Mutating a minibinder against TonB

The target is the energy transducer TonB from Methylococcaceae, possibly a single domain of it: MSRVEPRYPFRAAARGIEGWVEIDITVSPAGTVSDARVVDASPEGIFDRAALEAIRQWRFKPAFRDGRAVEQQATQIVRFRLKKRR

The starting binder has 94 residues: GYDPEDVEEEYYGENENEDLRARIFFDLDEETARIEVYRKDENGEAKLDKSKTVPLSDLLIKDDDQISFSIYDAGDGYELIIKHGENNSTVVRI

The predicted pose of the binder on its target:
């Protein structure tokens, strides 16, 4: 499994806003993300686009059934965190 | 104290000197970005080496841009590369 880190929305970074996006995905037999749909997010509407742009570049190990790679469904959470000064 | 304006992003440069850490502090009231560059010492502790404050307008970041950044040792200072929007980069010399 290979994960591309999402870029941060500037508006959120500048305002110290963190969050997450929950995405239902379809993983193709080739291990690529063939479909992605936001099903929940916090805060709403802030990180959706950044999360989708990142997850569409993710790569998964394919699922196998009877020795053949098959399509699979999964839910992923893409998180947005900033480090805080101490 | 909780202060959301102290929020920062960190990236390590990809070069033979992987001891670098950069922090960017945005200040929307002053319209500035303060950039701090840390170098790890022989004990692995990150120590502040240089900082620079630039106007946000110098970075060319649009409000709806997504951003990432990298920090590199330039020999006589540092280069911060801010990738923003779809195909844009801004270089800040520090």
């Amino acid at each position: 499994m290979s994960r591309v880190e999402p870029r941060y929305p500037f508006r959120a970074a500048a305002r110290g806003i963190e969050g997450w996006v929950e995405i239902d995905i379809t993983v193709s037999p080739a291990g690529t993300v063939s479909d992605a749909r936001v099903v929940d997010a916090s805060p709403e509407g802030i990180f959706d686009r950044a999360a989708l742009e990142a997850i569409r570049q993710w790569r998964f190990k394919p699922a196998f059934r009877d020795g053949r790679a098959v399509e699979q469904q999964a839910t992923q959470i893409v998180r947005f965190r900033l480090k805080k000064r101490r | 104290g909780y202060d959301p304006e102290d929020v920062e992003e960190e990236y390590y440069g990809e070069n033979e000197n992987e001891d670098l850490r950069a922090r960017i502090f945005f200040d929307l009231d002053e319209e500035t970005a303060r950039i701090e560059v840390y170098r790890k010492d022989e004990n692995g502790e990150a120590k502040l080496d240089k900082s620079k404050t630039v106007p946000l307008s110098d970075l060319l970041i649009k409000d709806d841009d997504q951003i990432s950044f990298s920090i590199y040792d330039a020999g006589d200072g540092y280069e911060l590369i801010i990738k923003h929007g779809e195909n844009n980069s801004t270089v800040v010399r520090i």

The site spans three parts of TonB: a loop and helix from R7 to G16, a helix carrying R49 and A50, and the basic tail from L82 onward. Target residues are labelled TonB below, and all others belong to the binder. All structures and effects on binding are computed rather than measured, so they may be mistaken. Each variant is compared with the parent sequence, the best design up to that point.

K83Y gives a predicted gain and is carried forward. Lysine and tyrosine alike only graze TonB R7 from this strand position, while Q66 picks up a contact with TonB R49. Removing a positive charge near an arginine may help, though the direct contacts explain little.

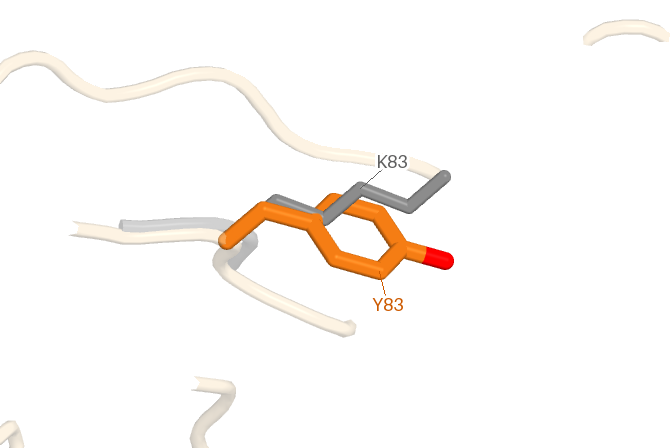
K83Y, with the old side chain gray and the new one orange; target residues, blue in other close-ups, are too distant to be drawn. These views use one predicted model apiece and draw its polar contacts as dashes; some don't hold up in repeat predictions, and the text doesn't count them.

E36P is predicted to be harmful. The glutamate forms a salt bridge with TonB R85, whereas proline makes no lasting contact. Proline also lacks a backbone NH and may disturb the strand it sits in.

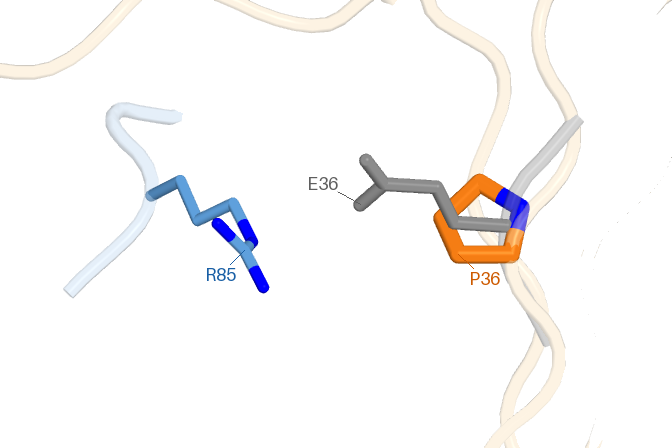
E36P beside TonB R85.

D63S brings a predicted loss. The loop aspartate pairs with the charge of TonB R15. Serine rests against TonB R11 instead, and L28 also loses touch with TonB R15. An acid probably suits this arginine-rich helix better.

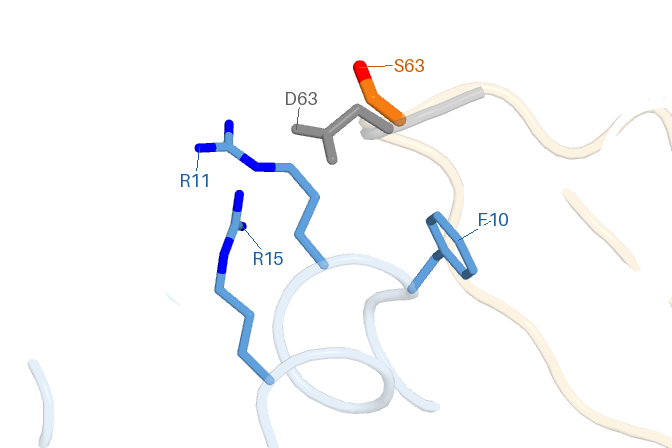
D63S with TonB F10, R11 and R15.

E8Q+E9W+D63Q leaves the prediction about level. Salt bridges from E8 to TonB R85 and from D63 to TonB R15 disappear. Meanwhile position 9 trades TonB G16 for TonB A13 and L82, and Q63 lies against TonB F10 and R11. The new packing may offset the lost charge pairs.

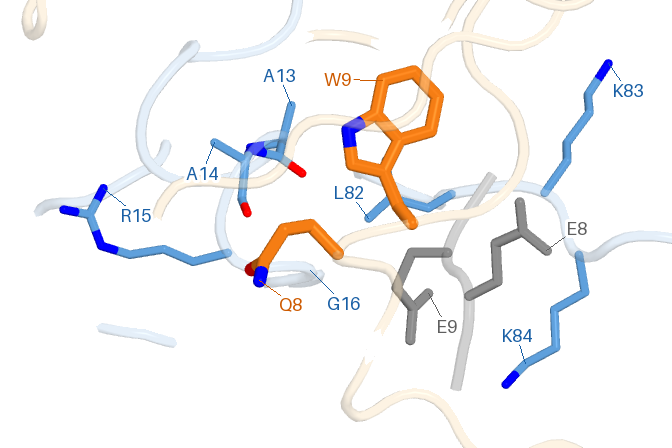
E9W and E8Q near TonB A13, G16 and L82.

I61A causes a large predicted loss. The loop isoleucine packs against TonB F10, and with alanine the binder can no longer be placed reliably on the target. A methyl group is probably too small to fill the hydrophobic space beside that ring.

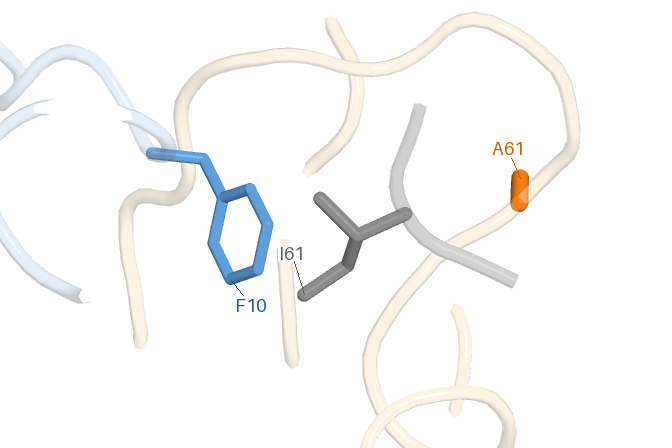
I61A overlaid on the parent pose, with TonB F10.

F26Y is predicted to be very harmful. From the second strand, the phenylalanine meets TonB F10, A13 and A14. The variant yields no dependable binding arrangement, which suggests that this nonpolar patch has neither room nor a partner for the added hydroxyl.

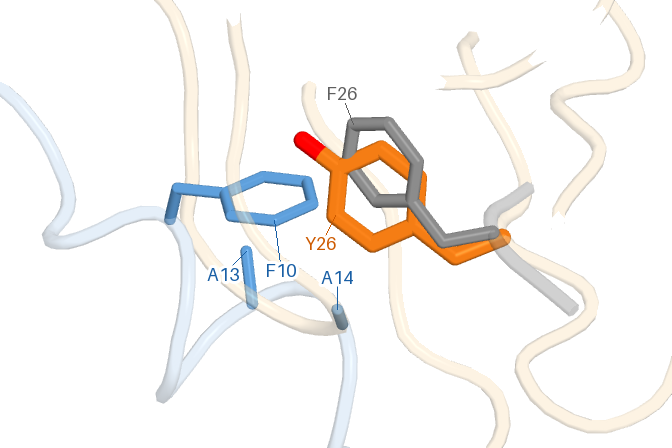
F26Y overlaid on the parent pose, with TonB F10, A13 and A14.

Q66L produces a large predicted gain and joins the parent sequence. Leucine keeps this loop position's contacts with TonB R7, R49 and A50, adds TonB P9, and gains a backbone hydrogen bond to TonB R7. The backbone of D63 also bonds to that of TonB R11. A nonpolar side chain plausibly fits better among proline, alanine and the aliphatic stems of the arginines, seating the whole loop.

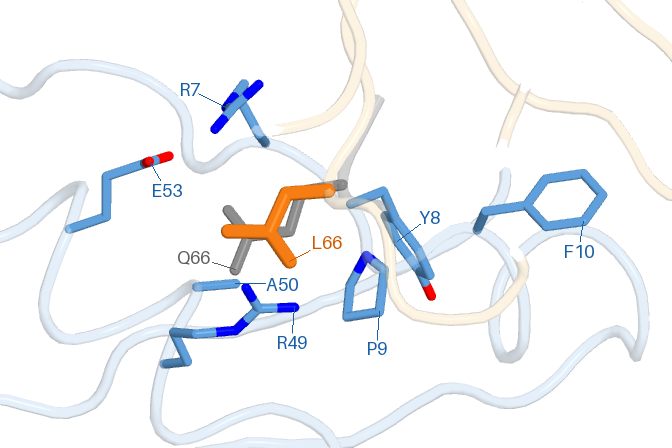
Q66L among TonB R7, P9, R49 and A50.

For E10R+D63R+H84L, the predicted loss is large. R10 finds a salt bridge with TonB E18 but sits near the positive TonB K84. Position 63 gives up its backbone bond and salt bridge and now holds an arginine close to TonB R11 and R15. Position 84 still only skims TonB R7, while G85 loses its bond to that residue and I67 its packing with TonB Y8. Charge repulsion is a likely cause, though no mutation is isolated.

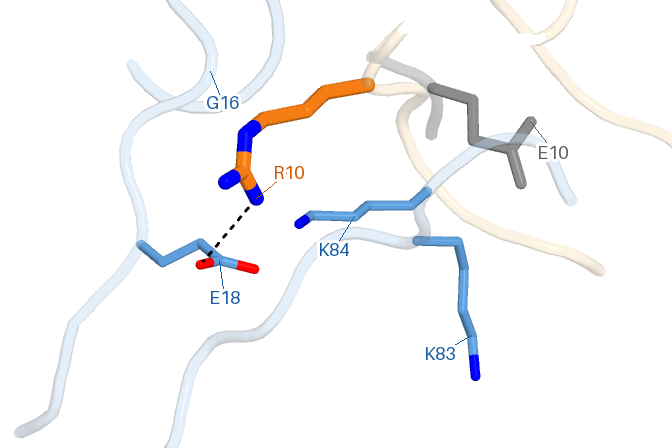
E10R near TonB E18, K83 and K84, with the parent overlaid on the new pose.

P4A+D63V+I67V is predicted to do substantial harm, and no trustworthy complex emerges. In the parent sequence, P4 has no stable contact, D63 engages TonB R11 and R15, and I67 pairs with the backbone of TonB Y8 while packing against TonB Y8 and F10. Losing the acid, shortening the isoleucine, or both could be responsible.

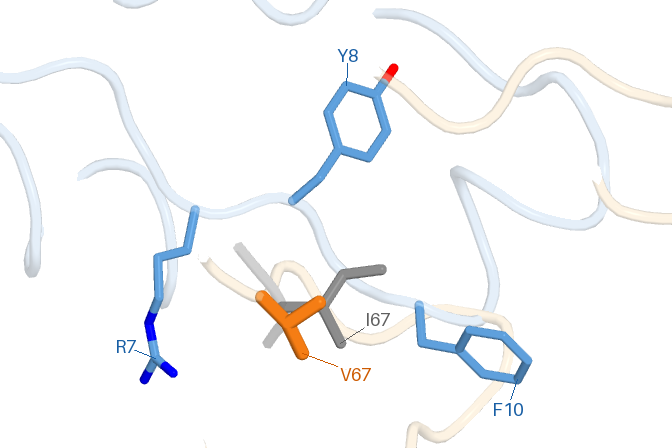
I67V overlaid on the parent pose, with TonB R7, Y8 and F10.

Y12E is predicted to be harmless, and is not kept. Neither residue holds a contact with the target here. The binder shifts, and D63 exchanges its backbone bond to TonB R11 for simple packing.

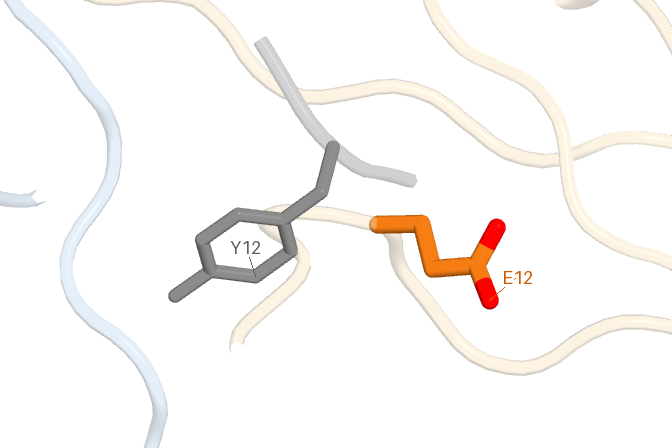
Y12E, with the parent overlaid on the new pose and no target residue in range.

G1S+E10G+G13M is predicted to be helpful and becomes the parent sequence. Position 1 stays out of the interface. Where E10 only brushed the target's tail, G10 forms a backbone hydrogen bond with TonB R85, and M13 reaches TonB Y8 and A13 from a position that had no steady contact. Between them, Y11 now meets TonB G16 and L82, and Y12 pairs with the backbone of TonB K83. This engagement of the first strand seems to outweigh the loss of D63's bonds to TonB R11 and R15 and of I67's packing with TonB Y8. The credit cannot be divided among the mutations.

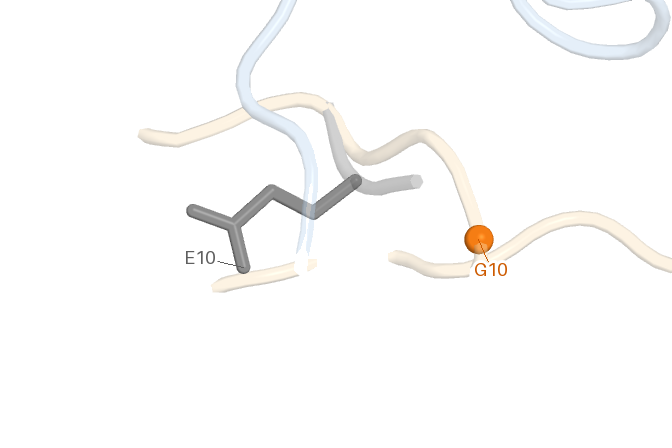
E10G, with the parent overlaid on the new pose and no target residue drawn.

Y12M makes no appreciable predicted difference. Methionine retains the backbone bond to TonB K83 and the contact with TonB R85, but not the ring's packing with TonB K83 and K84. TonB R85 loses its bonds to E36 and Y38 along with its unfavorable closeness to R23, changes that may cancel.

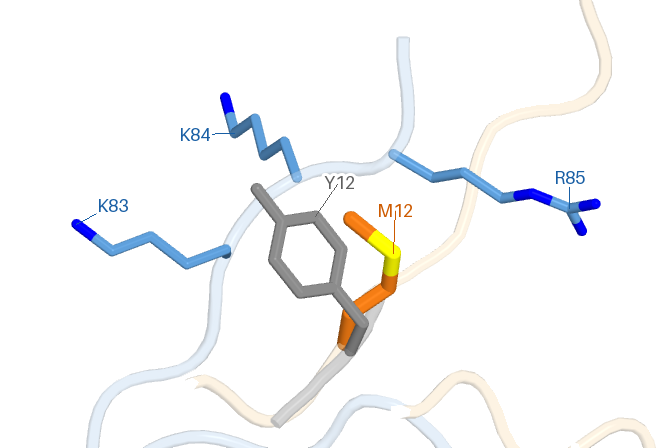
Y12M alongside TonB K83, K84 and R85.

V7E+E9D+L66T comes out as a predicted loss. Positions 7 and 9 remain at the fringe of the target's tail. T66 touches TonB R7, Y8, P9 and A50 but lacks leucine's contact with TonB R49 and backbone bond to TonB R7, and S68 also comes away from that arginine. The smaller, more polar residue at 66 is the likeliest cause.

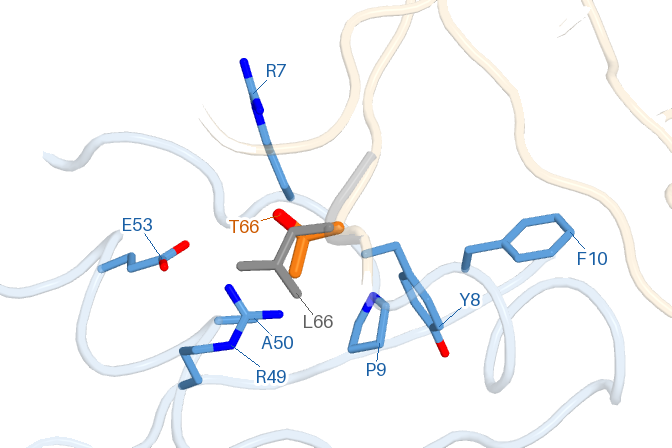
L66T with TonB R7, Y8, P9, R49 and A50.

D65Q+S68N+H84T is predicted to be harmful. Position 65 keeps its backbone bond with TonB F10, and position 68 still lies against TonB R7. A backbone hydrogen bond to TonB R7 appears at T84 as the one from G85 vanishes. So even an exchange does not explain the result.

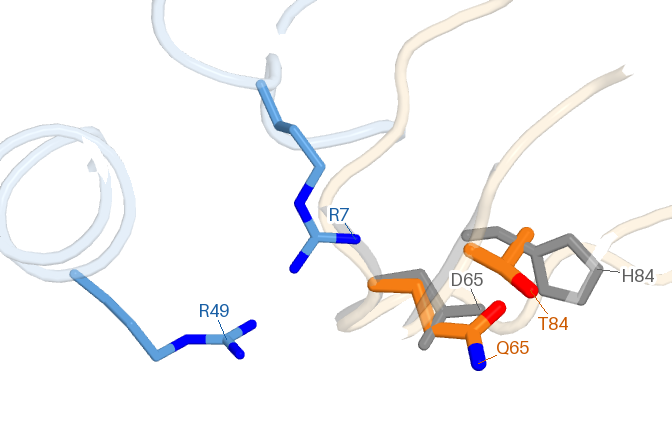
D65Q and H84T with TonB R7 and R49.

Y83W is neutral in the prediction. Tryptophan, like tyrosine, makes only glancing contact with TonB R7, so the larger ring apparently finds nothing more to cover.

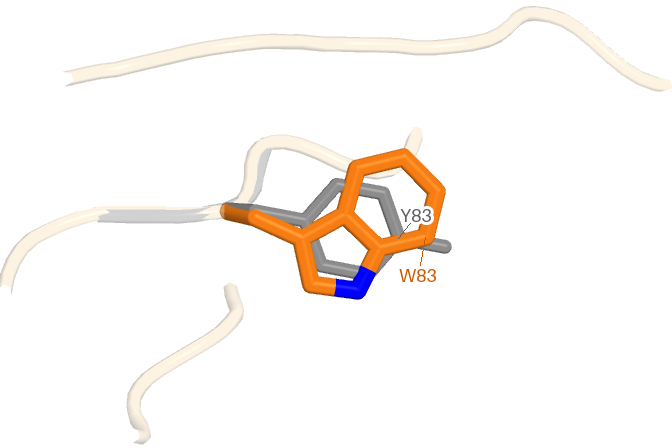
Y83W, with no target residue near enough to show.

Y12N+Y38V+D65A leads to a large predicted loss. N12 touches only TonB K83 and no longer pairs with its backbone, and V38 cannot make tyrosine's hydrogen bond to TonB R85. The bonds from G10 to TonB R85 and from G85 to TonB R7 also go, although A65 keeps its backbone bond with TonB F10. Loosening of the first strand from the target's tail may account for much of the damage.

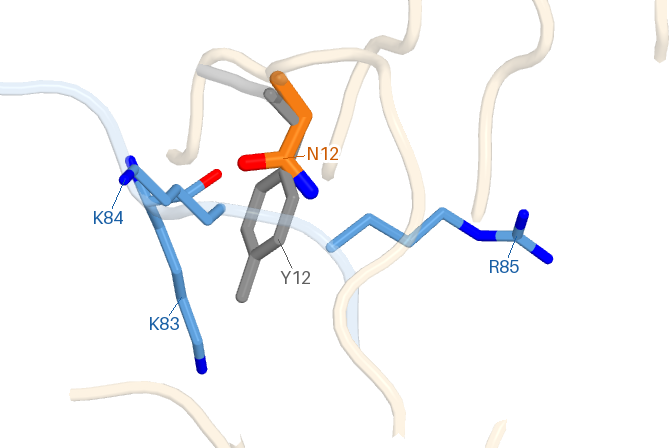
Y12N alongside TonB K83, K84 and R85.

With Y83H, predicted binding is essentially unchanged. Histidine also just brushes TonB R7, and E9 gains packing and a backbone bond with TonB R85 to no evident benefit. The similar showing of tyrosine, tryptophan and histidine fits the idea that replacing lysine matters more than the choice of ring.

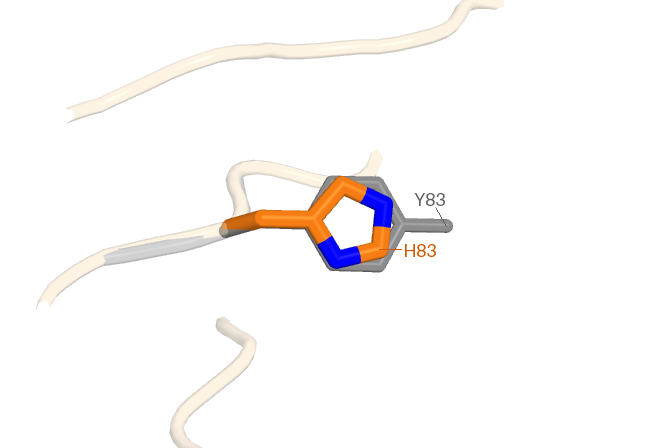
Y83H, with no target residue within drawing range.

A predicted loss follows from E5D+D65N+L66D. Position 5 drops a marginal contact with TonB R86, and N65 preserves the backbone bond with TonB F10. D66 forms a salt bridge with TonB R49 but also lies near the negative TonB E53, and both its backbone bond and S68's contact with TonB R7 are gone. A charge pair appears to be a poor substitute for leucine here, though the other mutations may contribute.

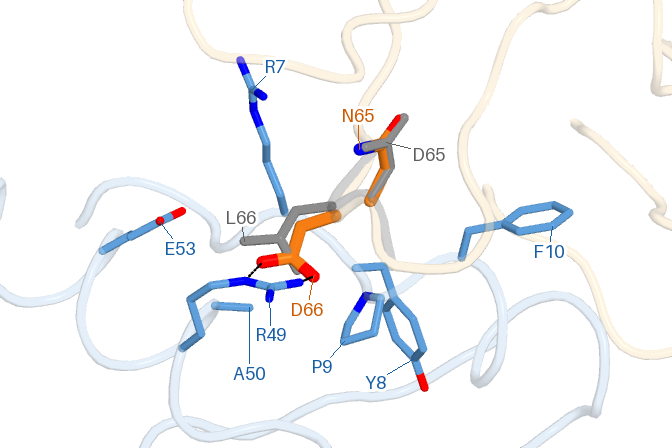
L66D and D65N with TonB R7, F10, R49 and E53.

E14V+F25I+L56P is predicted to be severely harmful. V14 gives up a salt bridge with TonB K83, I25 scarcely reaches TonB R85 where phenylalanine packed against it, and P56 loses leucine's contact with TonB F10. The bond from Y38 to TonB R85 goes too. Each mutation removes something, so none can be singled out.

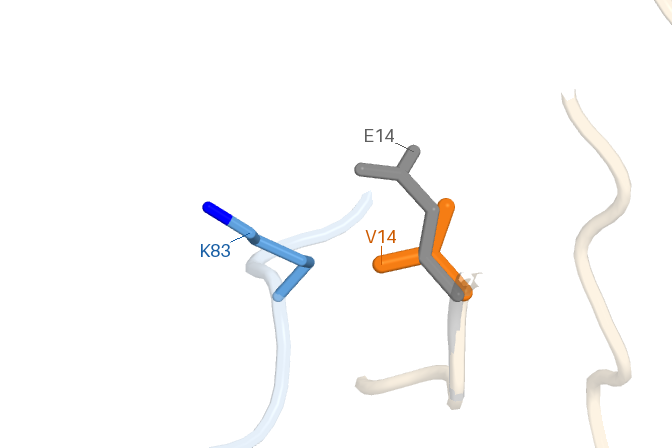
E14V beside TonB K83.

The best design carries G1S+E10G+G13M+Q66L+K83Y, a large predicted gain over the start, with a confidently modelled interface: SYDPEDVEEGYYMENENEDLRARIFFDLDEETARIEVYRKDENGEAKLDKSKTVPLSDLLIKDDDLISFSIYDAGDGYELIIYHGENNSTVVRI

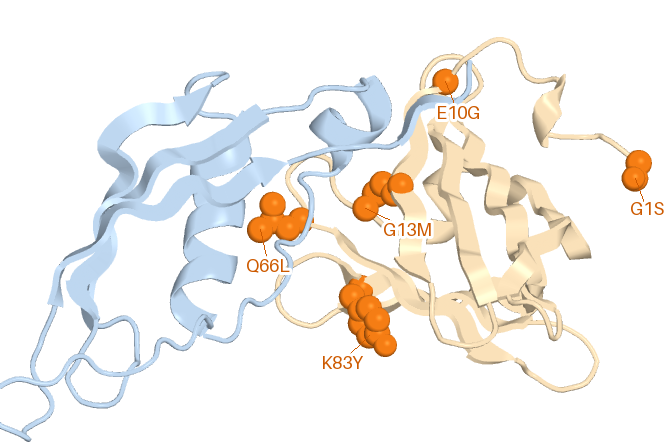
The final complex, with TonB pale blue, the binder pale orange and side chains that differ from the start as orange spheres.

The predictions favor a hydrophobic cradle for TonB F10, built from F26, L56, I61 and I67, with F26 and L28 extending along the target helix. Next to it, they favor leucine at 66 against TonB R7, P9, R49 and A50, flanked by backbone bonds from positions 65 and 67 to TonB F10 and Y8.

They also favor a first strand that pairs with the target's tail through the backbones of G10 and position 12, where tyrosine or methionine serves, while M13 packs against TonB Y8 and A13. Acids complement the basic surface: in the final model, E14 pairs with TonB K83, E36 with TonB R85 and D63 with TonB R11. At binder position 83, any of the rings tried is preferred to lysine.

The changes to avoid, as modelled, are a hydroxyl on F26, alanine at 61, proline at 36 and serine at 63. Evidence from combined mutations, which is less certain, also argues against small polar or acidic residues at 66, asparagine at 12, and new positive charge facing the target's arginines and lysines.